Antibody Fv variants against a bacterial anti-sigma factor antagonist

The starting design is an antibody Fv that sits across helices and neighbouring loops of a bacterial anti-sigma factor antagonist. All structures and binding outcomes here are computed, not measured.

Target: MKVTTRQVDGVTILDLSGRITLGEGSVQLRDAVRDLLAKGQKQILLNLGDVNYIDSSGIGELVSAFTTVHNQGGDLKLLNLTKKVHDLLQITKLYTVFDIKDDEASAIASFAR

Starting design: VH: QVQLQESGPGLVKPSETLSLTCTVSGFSVSDYPLHWVRQAPGKGLEWLGVIDIEEGTRYNTPFTSRLTISVDTSKNQFSLKLSSVTAADTAVYYCARDLHLLLDHWGQGTLVTVSS VL: EIVLTQSPDFQSVTPKEKVTITCRASQSIFHLLHWYQQKPDQSPKLLIKHADQLASGIPSRFSGSGSGTDFTLTINSLEAEDAATYYCQQSLFGRLTFGQGTKLEIK

Folding the sequences together gives this model.
Amino acid sequence: MKVTTRQVDGVTILDLSGRITLGEGSVQLRDAVRDLLAKGQKQILLNLGDVNYIDSSGIGELVSAFTTVHNQGGDLKLLNLTKKVHDLLQITKLYTVFDIKDDEASAIASFAR
Amino acid sequence: QVQLQESGPGLVKPSETLSLTCTVSGFSVSDYPLHWVRQAPGKGLEWLGVIDIEEGTRYNTPFTSRLTISVDTSKNQFSLKLSSVTAADTAVYYCARDLHLLLDHWGQGTLVTVSS
Amino acid sequence: EIVLTQSPDFQSVTPKEKVTITCRASQSIFHLLHWYQQKPDQSPKLLIKHADQLASGIPSRFSGSGSGTDFTLTINSLEAEDAATYYCQQSLFGRLTFGQGTKLEIK
């Protein structure tokens, strides 16, 4: 999985590309979020627009990242779910756990509340 | 029709390698994660591991040094090898298909006995 | 490792009774909990998916409920053919675990 980082208006955006799955993808997500939290970045937007699959390991890491960020007083939001990822979150009933956005500009604005 | 069928020797000697094949029909082994699960006589279900052709394998922790799961897409099959077996490895072995993080179809199971 | 603990381990039941089996997870697994039925000398069969969704072809006397750590399988009016062992299963974090099983026998 490929991970790139951007900063826009106090929001840190992780642009994820590929698969969030057992092994590299799940570890990269975990490490990227932990690094941001260690640097004091607590307003995190995960861009999933190029993520075409998530397995049970990836689901676990998404939930862990969300929980960890919120426990530290931050917000973690998801952006641009692909069809496969959207359907998986719906059938597993995780869609309502996350704050899911479909437009980057409005997602960034939502962190200002 | 989605079907999975285990095959292999029913008797294996201690210290040898247990080898099983699951033949799949009604779907391609490349489209779903595929699992091995076993059940010792009179005991519960024990997950052994999973293979996804794109994502690789994951094994249950006690088996990481002895277990290999592999796939043959040309035959629409996937396989299990468990090395250095003992009597504790006597069980019914099932192959199963993963759909949305659950096991929706199971093979009929094959009993493997480890005995001298 | 996520541990699933079922209760009871064994229950002798009378036809037509309501039967309740519980499964407790050592940490939250949200709705990622599935139930299987295994009759003697048969492979497991999926009963309930994602805590509360009935699998295809399963009679409506079966139902599931719960989320997080506490889950319940209910058989509203037990039939003789429901004598079996029941397992819960989770798959969060890419590792599957099963409960120890609950065996139902007919009195």

Numbering is sequential along each chain. Binder residues are marked HC (heavy chain) or LC (light chain), and unmarked residues are the target's.

HC Glu54 and HC Glu55 pair with the target's Arg19, while both CDR3 loops meet at Ser56, on a helix. LC Phe30 rests on a hydrophobic patch, and other light-chain residues line Ile91, Thr92 and Lys93. Each round modifies the reference, meaning the best design so far, and replacements carry forward only when they improve on it.

Round 1 puts glycine in place of HC Leu101, which touches Ser56, and leucine in place of LC Phe30, which covers Val63, Leu94 and Val97. Bearing both, the binder is predicted to bind less strongly. No reliable bound structure emerges, and the two effects cannot be separated.

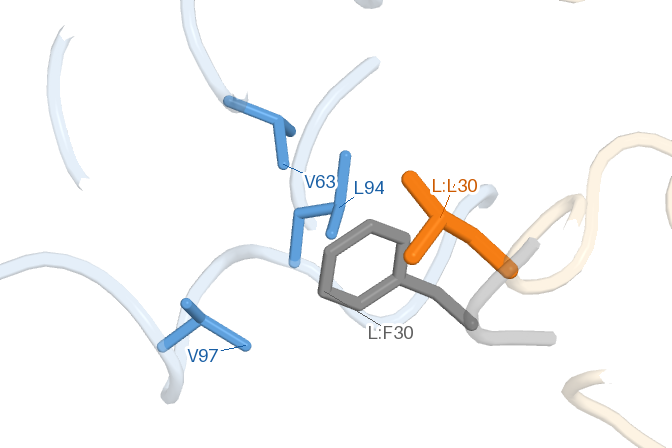
Leucine (orange) in place of LC Phe30 (gray), with target Val63, Leu94 and Val97 in blue. Dashes in these pictures mark polar contacts in a single prediction; the text goes by what most predictions agree on, which may be fewer bonds.

Round 2 tries phenylalanine in place of LC His50, which lies against Ile91 and Thr92 and hydrogen-bonds to the Ile91 backbone. For this variant, modelled association is about on par with the reference. The new ring keeps both neighbours without the hydrogen bond, so packing may be enough here.

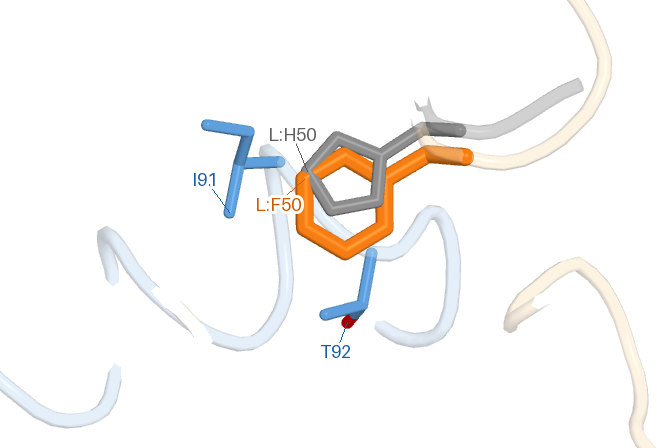
Phenylalanine in place of LC His50, with target Ile91 and Thr92.

Round 3 puts asparagine in place of LC Phe93, which rests on Gly60 and shares a backbone hydrogen bond with Ser56. Compared with the reference, the binder shows a predicted loss of affinity. Its placement is uncertain, so contacts cannot explain why.

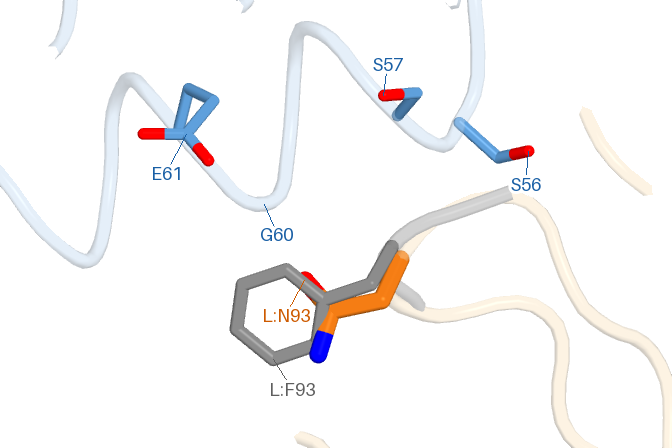
Asparagine in place of LC Phe93, with target Ser56, Ser57, Gly60 and Glu61.

Round 4 looks at leucine in place of the same LC Phe93, beside Ser56 and Gly60. The predicted call is reduced binding. Again there is no dependable structure, but hydrophobicity alone seems insufficient at this position.

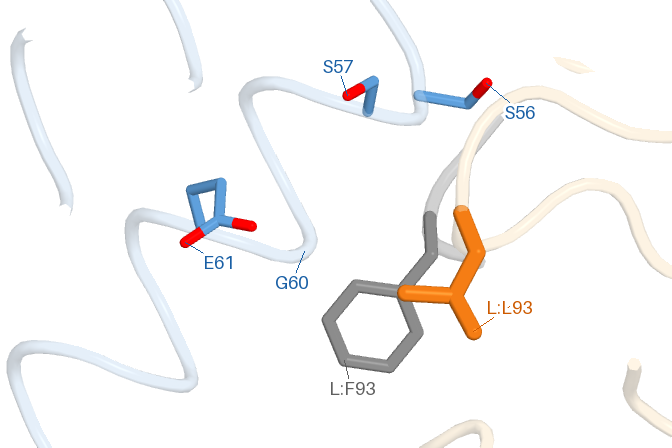
Leucine in place of LC Phe93, with target Ser56, Ser57, Gly60 and Glu61.

Round 5 has leucine in place of LC Gln53, which only grazes Ile91 and Lys93. With it, the binder is expected to bind about as strongly as before. Leucine stays just as peripheral, and hydrogen bonds from LC His50 and LC Gly94 disappear without evident cost.

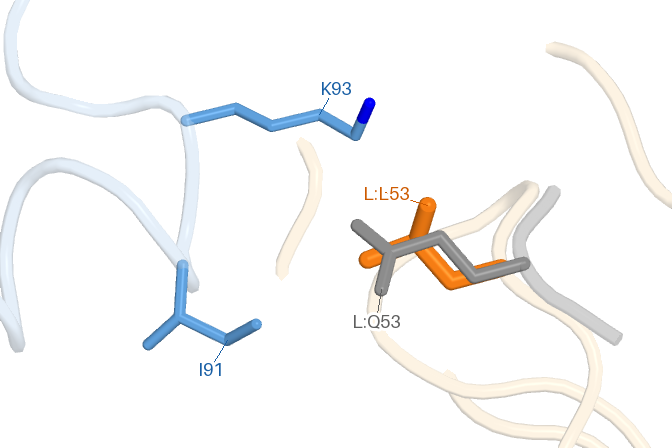
Leucine in place of LC Gln53, with target Ile91 and Lys93.

Round 6 puts phenylalanine in place of HC Leu101, whose contact is Ser56. For this binder, computed association is strongly favored over the reference. The ring keeps Ser56 and also reaches Asp55, Ile59, Leu88 and Thr92, probably filling a largely hydrophobic hollow between helices that leucine cannot span. This becomes the reference.

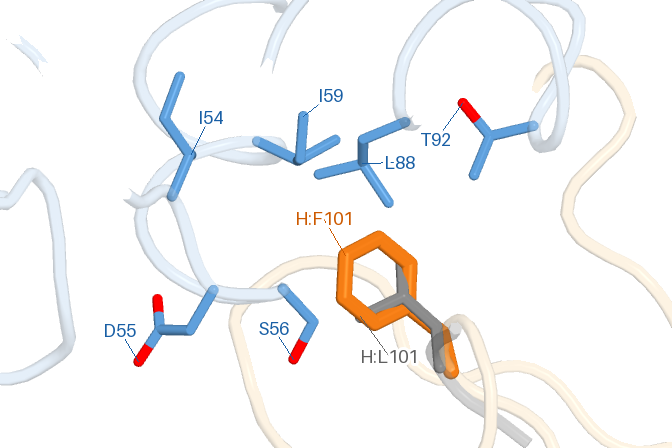
Phenylalanine in place of HC Leu101, with target Asp55, Ser56, Ile59, Leu88 and Thr92.

Round 7 tries leucine in place of LC Phe30 alone, over Val63, Leu94 and Val97. Against the reference, it shows a large predicted loss of affinity. Leucine touches the same residues, while LC His50 loses its packing against Ile91. The broader ring presumably covers this patch more fully.

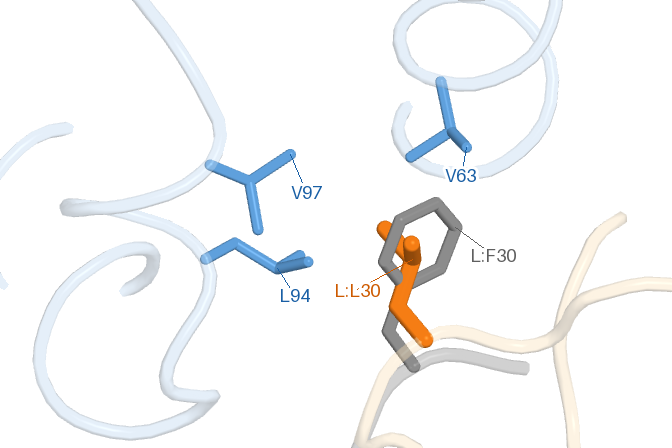
Leucine in place of LC Phe30, with target Val63, Leu94 and Val97.

Round 8 combines phenylalanine in place of LC Leu32, which touches Thr92, with aspartate in place of LC Gly94, whose backbone hydrogen-bonds to Ser56. The prediction is sharply reduced binding. The ring adds Ile59 and Leu94, and aspartate trades the hydrogen bond for contact with Leu22. HC His100 and LC Phe93 gain contacts, but LC Phe30 loses Leu94. Crowding or an awkwardly placed charge may outweigh the gains.

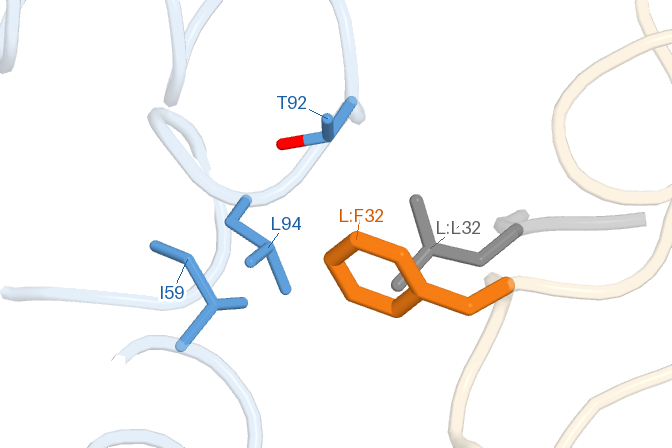
Phenylalanine in place of LC Leu32, with target Ile59, Thr92 and Leu94.

Round 9 puts threonine in place of HC Phe101 in the hollow, tyrosine in place of LC His31 beside Lys93, and serine in place of LC Phe93, which now meets Ser56, Gly60 and Ser64. Bearing these, the binder is predicted to bind far less strongly. It cannot be placed reliably. Underfilling the hollow is a plausible cause, though not an isolated one.

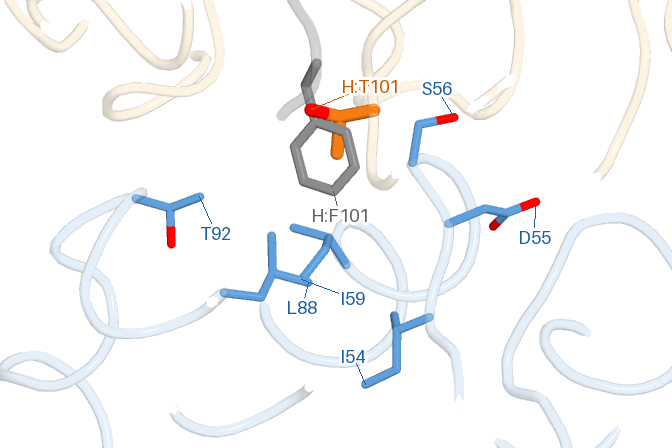
Threonine in place of HC Phe101, with target Ser56, Ile59, Leu88 and Thr92.

Round 10 has leucine in place of HC Glu55, which pairs with Arg19 and hydrogen-bonds to Thr21, and lysine in place of LC Phe93, over Gly60 and Ser64. For this pair, modelled association is strongly disfavored relative to the reference. With no trustworthy structure, the cause stays unresolved.

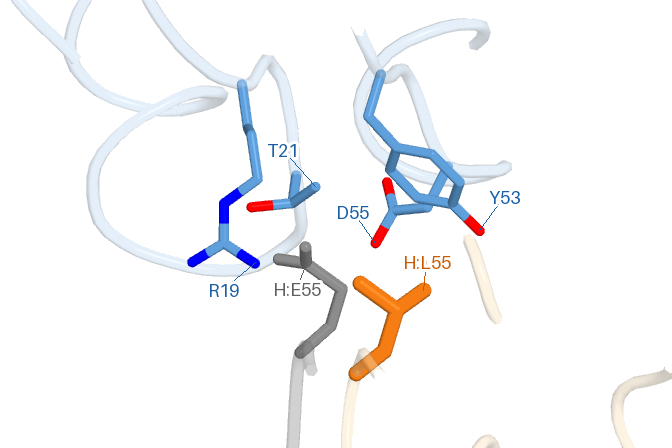
Leucine in place of HC Glu55, with target Arg19, Thr21, Tyr53 and Asp55.

Round 11 tries tryptophan in place of HC His100, which leans on Ile91. Compared with the reference, the binder shows a computed loss of affinity. Tryptophan reaches Leu88 as well as Ile91, so the contacts do not explain the drop.

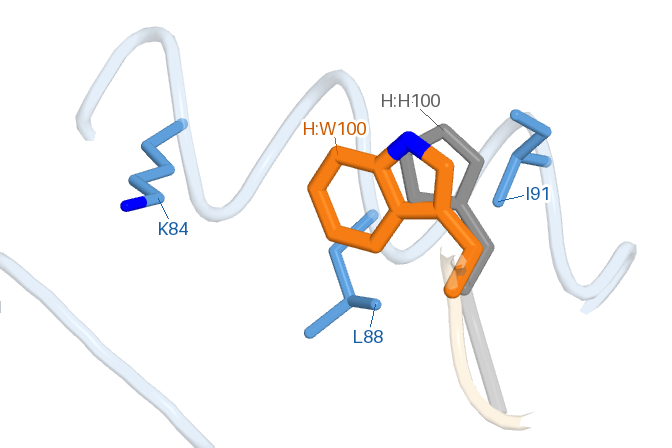
Tryptophan in place of HC His100, with target Lys84, Leu88 and Ile91.

Round 12 looks at lysine in place of LC His31, a neighbour of Lys93. The predicted call is essentially no effect. Lysine keeps that contact, and LC His50 also reaches Lys93. The flexible lysines can probably hold their like charges apart.

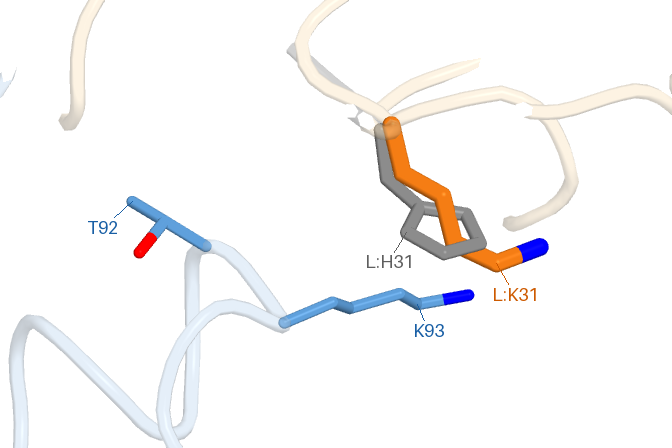
Lysine in place of LC His31, with target Thr92 and Lys93.

Round 13 puts lysine in place of HC Arg58, which touches Leu22 and forms a salt bridge with Asp55. It adds arginine in place of LC Gln53, beside Lys93, and methionine in place of LC Phe93, at Ser56, Gly60 and Ser64. With all three, the binder is expected to bind less strongly. Lysine keeps Leu22 but swaps the bridge for a hydrogen bond to Ser57, and arginine finds no lasting partner. Methionine retains only Gly60, which LC Leu92 loses. Any of these losses could contribute.

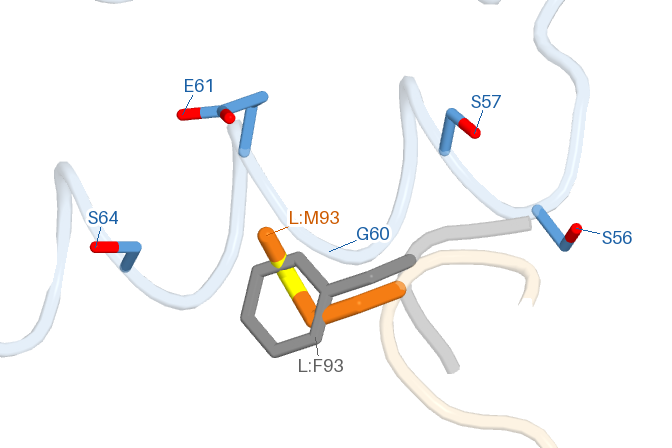
Methionine in place of LC Phe93, with target Ser56, Gly60 and Ser64.

Round 14 tries tyrosine in place of HC Arg58, the partner of Leu22 and Asp55. For this binder, predicted association is favored over the reference. Tyrosine lies against Leu22 with no salt bridge, suggesting that a ring on this nonpolar loop residue is worth more than the charge pair. The replacement is kept.

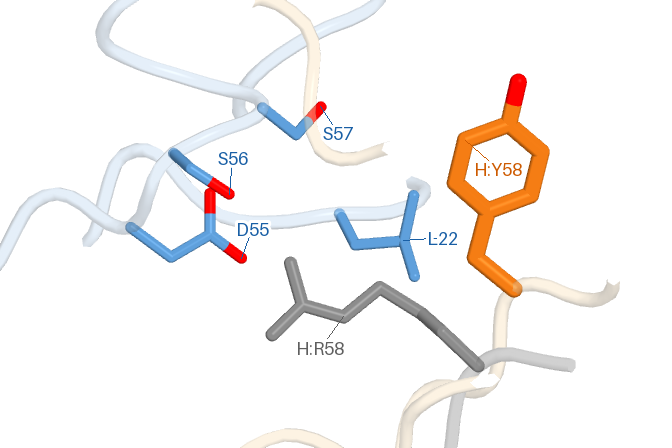
Tyrosine in place of HC Arg58, with target Leu22, Asp55, Ser56 and Ser57.

Round 15 combines glutamate in place of LC Gln53, against Lys93, with leucine in place of LC Ser91, which just brushes Ser56. Relative to the reference, the binder shows a modelled gain in affinity. Glutamate stays by Lys93 and leucine settles against Ser56, while LC His50 gains Lys93 and LC Phe93 gains Glu61. Complementary charge, closer packing or both may be responsible. Both replacements carry forward.

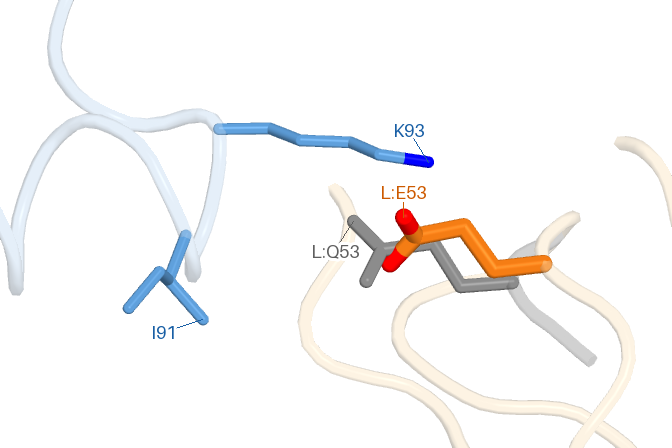
Glutamate in place of LC Gln53, with target Ile91 and Lys93.

Round 16 looks at aspartate in place of HC Gly56, which has no consistent contact with the target. The computed call is about the same binding. Aspartate reaches Leu22 and LC His50 lets go of Lys93, for no apparent net benefit.

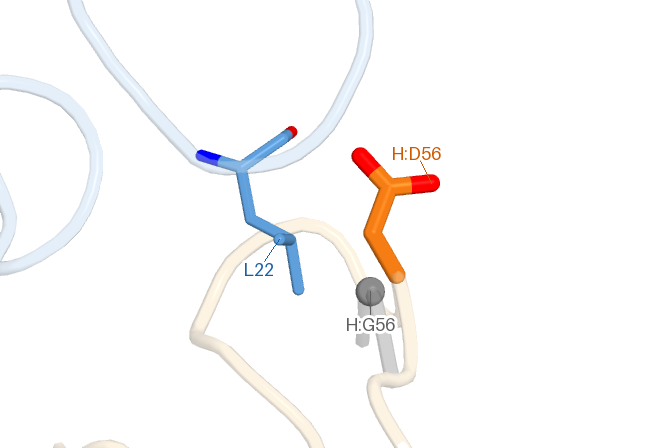
Aspartate in place of HC Gly56, with target Leu22.

Round 17 puts leucine in place of HC Phe101 in the hollow, asparagine in place of LC His31 beside Lys93, and serine in place of LC Phe93, at Ser56, Gly60, Glu61 and Ser64. Bearing these, the binder is predicted to bind far less strongly. No reliable complex results. Undoing round 6 probably contributes, though the other replacements may too.

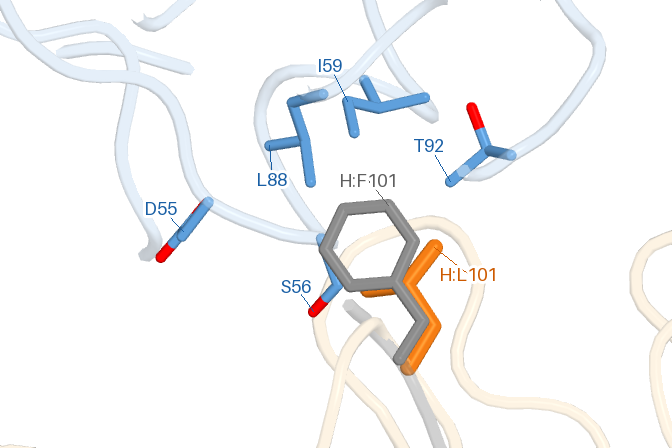
Leucine in place of HC Phe101, with target Asp55, Ser56, Ile59, Leu88 and Thr92.

Round 18 has glycine in place of HC Glu55, which by now lacks a stable contact, and glycine in place of LC Phe93, at Ser56, Gly60, Glu61 and Ser64. It also puts serine in place of LC Gly94, whose backbone bonds to Ser56. For this combination, modelled association is favored over the reference. LC Gly93 makes backbone hydrogen bonds with Ser56 and Ser57, while LC Ser94 only skims Leu22 and Ser57. HC Gly55 stays unengaged, and HC Ile53 gains Arg19. Glycine's flexibility may let the light-chain loop fit the helix more closely, but no replacement is isolated. All three are kept.

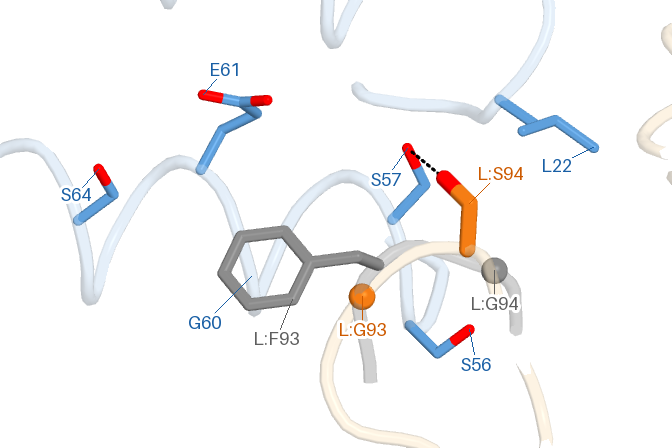
Glycine in place of LC Phe93 and serine in place of LC Gly94, with target Leu22, Ser56, Ser57 and Gly60.

The round 18 design is the best overall, with far better predicted binding than the start. It carries HC Gly55, HC Tyr58, HC Phe101, LC Glu53, LC Leu91, LC Gly93 and LC Ser94.

Final design: VH: QVQLQESGPGLVKPSETLSLTCTVSGFSVSDYPLHWVRQAPGKGLEWLGVIDIEGGTYYNTPFTSRLTISVDTSKNQFSLKLSSVTAADTAVYYCARDLHFLLDHWGQGTLVTVSS VL: EIVLTQSPDFQSVTPKEKVTITCRASQSIFHLLHWYQQKPDQSPKLLIKHADELASGIPSRFSGSGSGTDFTLTINSLEAEDAATYYCQQLLGSRLTFGQGTKLEIK

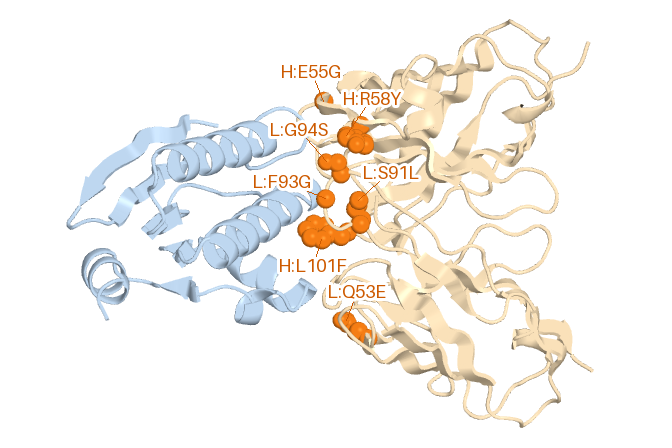
The final complex, with the target pale blue, the binder pale orange and side chains that differ from the start as orange spheres.

Against this target, the predictions most clearly favor well-placed aromatic rings: phenylalanine at HC 101 among Ile59, Leu88 and Thr92, phenylalanine at LC 30 over Val63, Leu94 and Val97, and, with a smaller effect, tyrosine at HC 58 against Leu22. They also favor a light-chain CDR3 that fits closely at Ser56 and Ser57, with leucine at LC 91 and glycine at LC 93, although these, like glutamate at LC 53, are supported only in combinations. The best model retains salt bridges from HC Glu54 to Arg19 and LC Asp52 to Lys93, neither tested by replacement.

LC 31, LC 50, LC 53 and HC 56 each tolerate the single replacement tried. The predictions argue against leucine at HC 101 or LC 30, asparagine or leucine at LC 93, tryptophan at HC 100, and LC Phe32 together with LC Asp94. The last two cases add contacts yet lower predicted affinity, so touching more of the target is not enough by itself.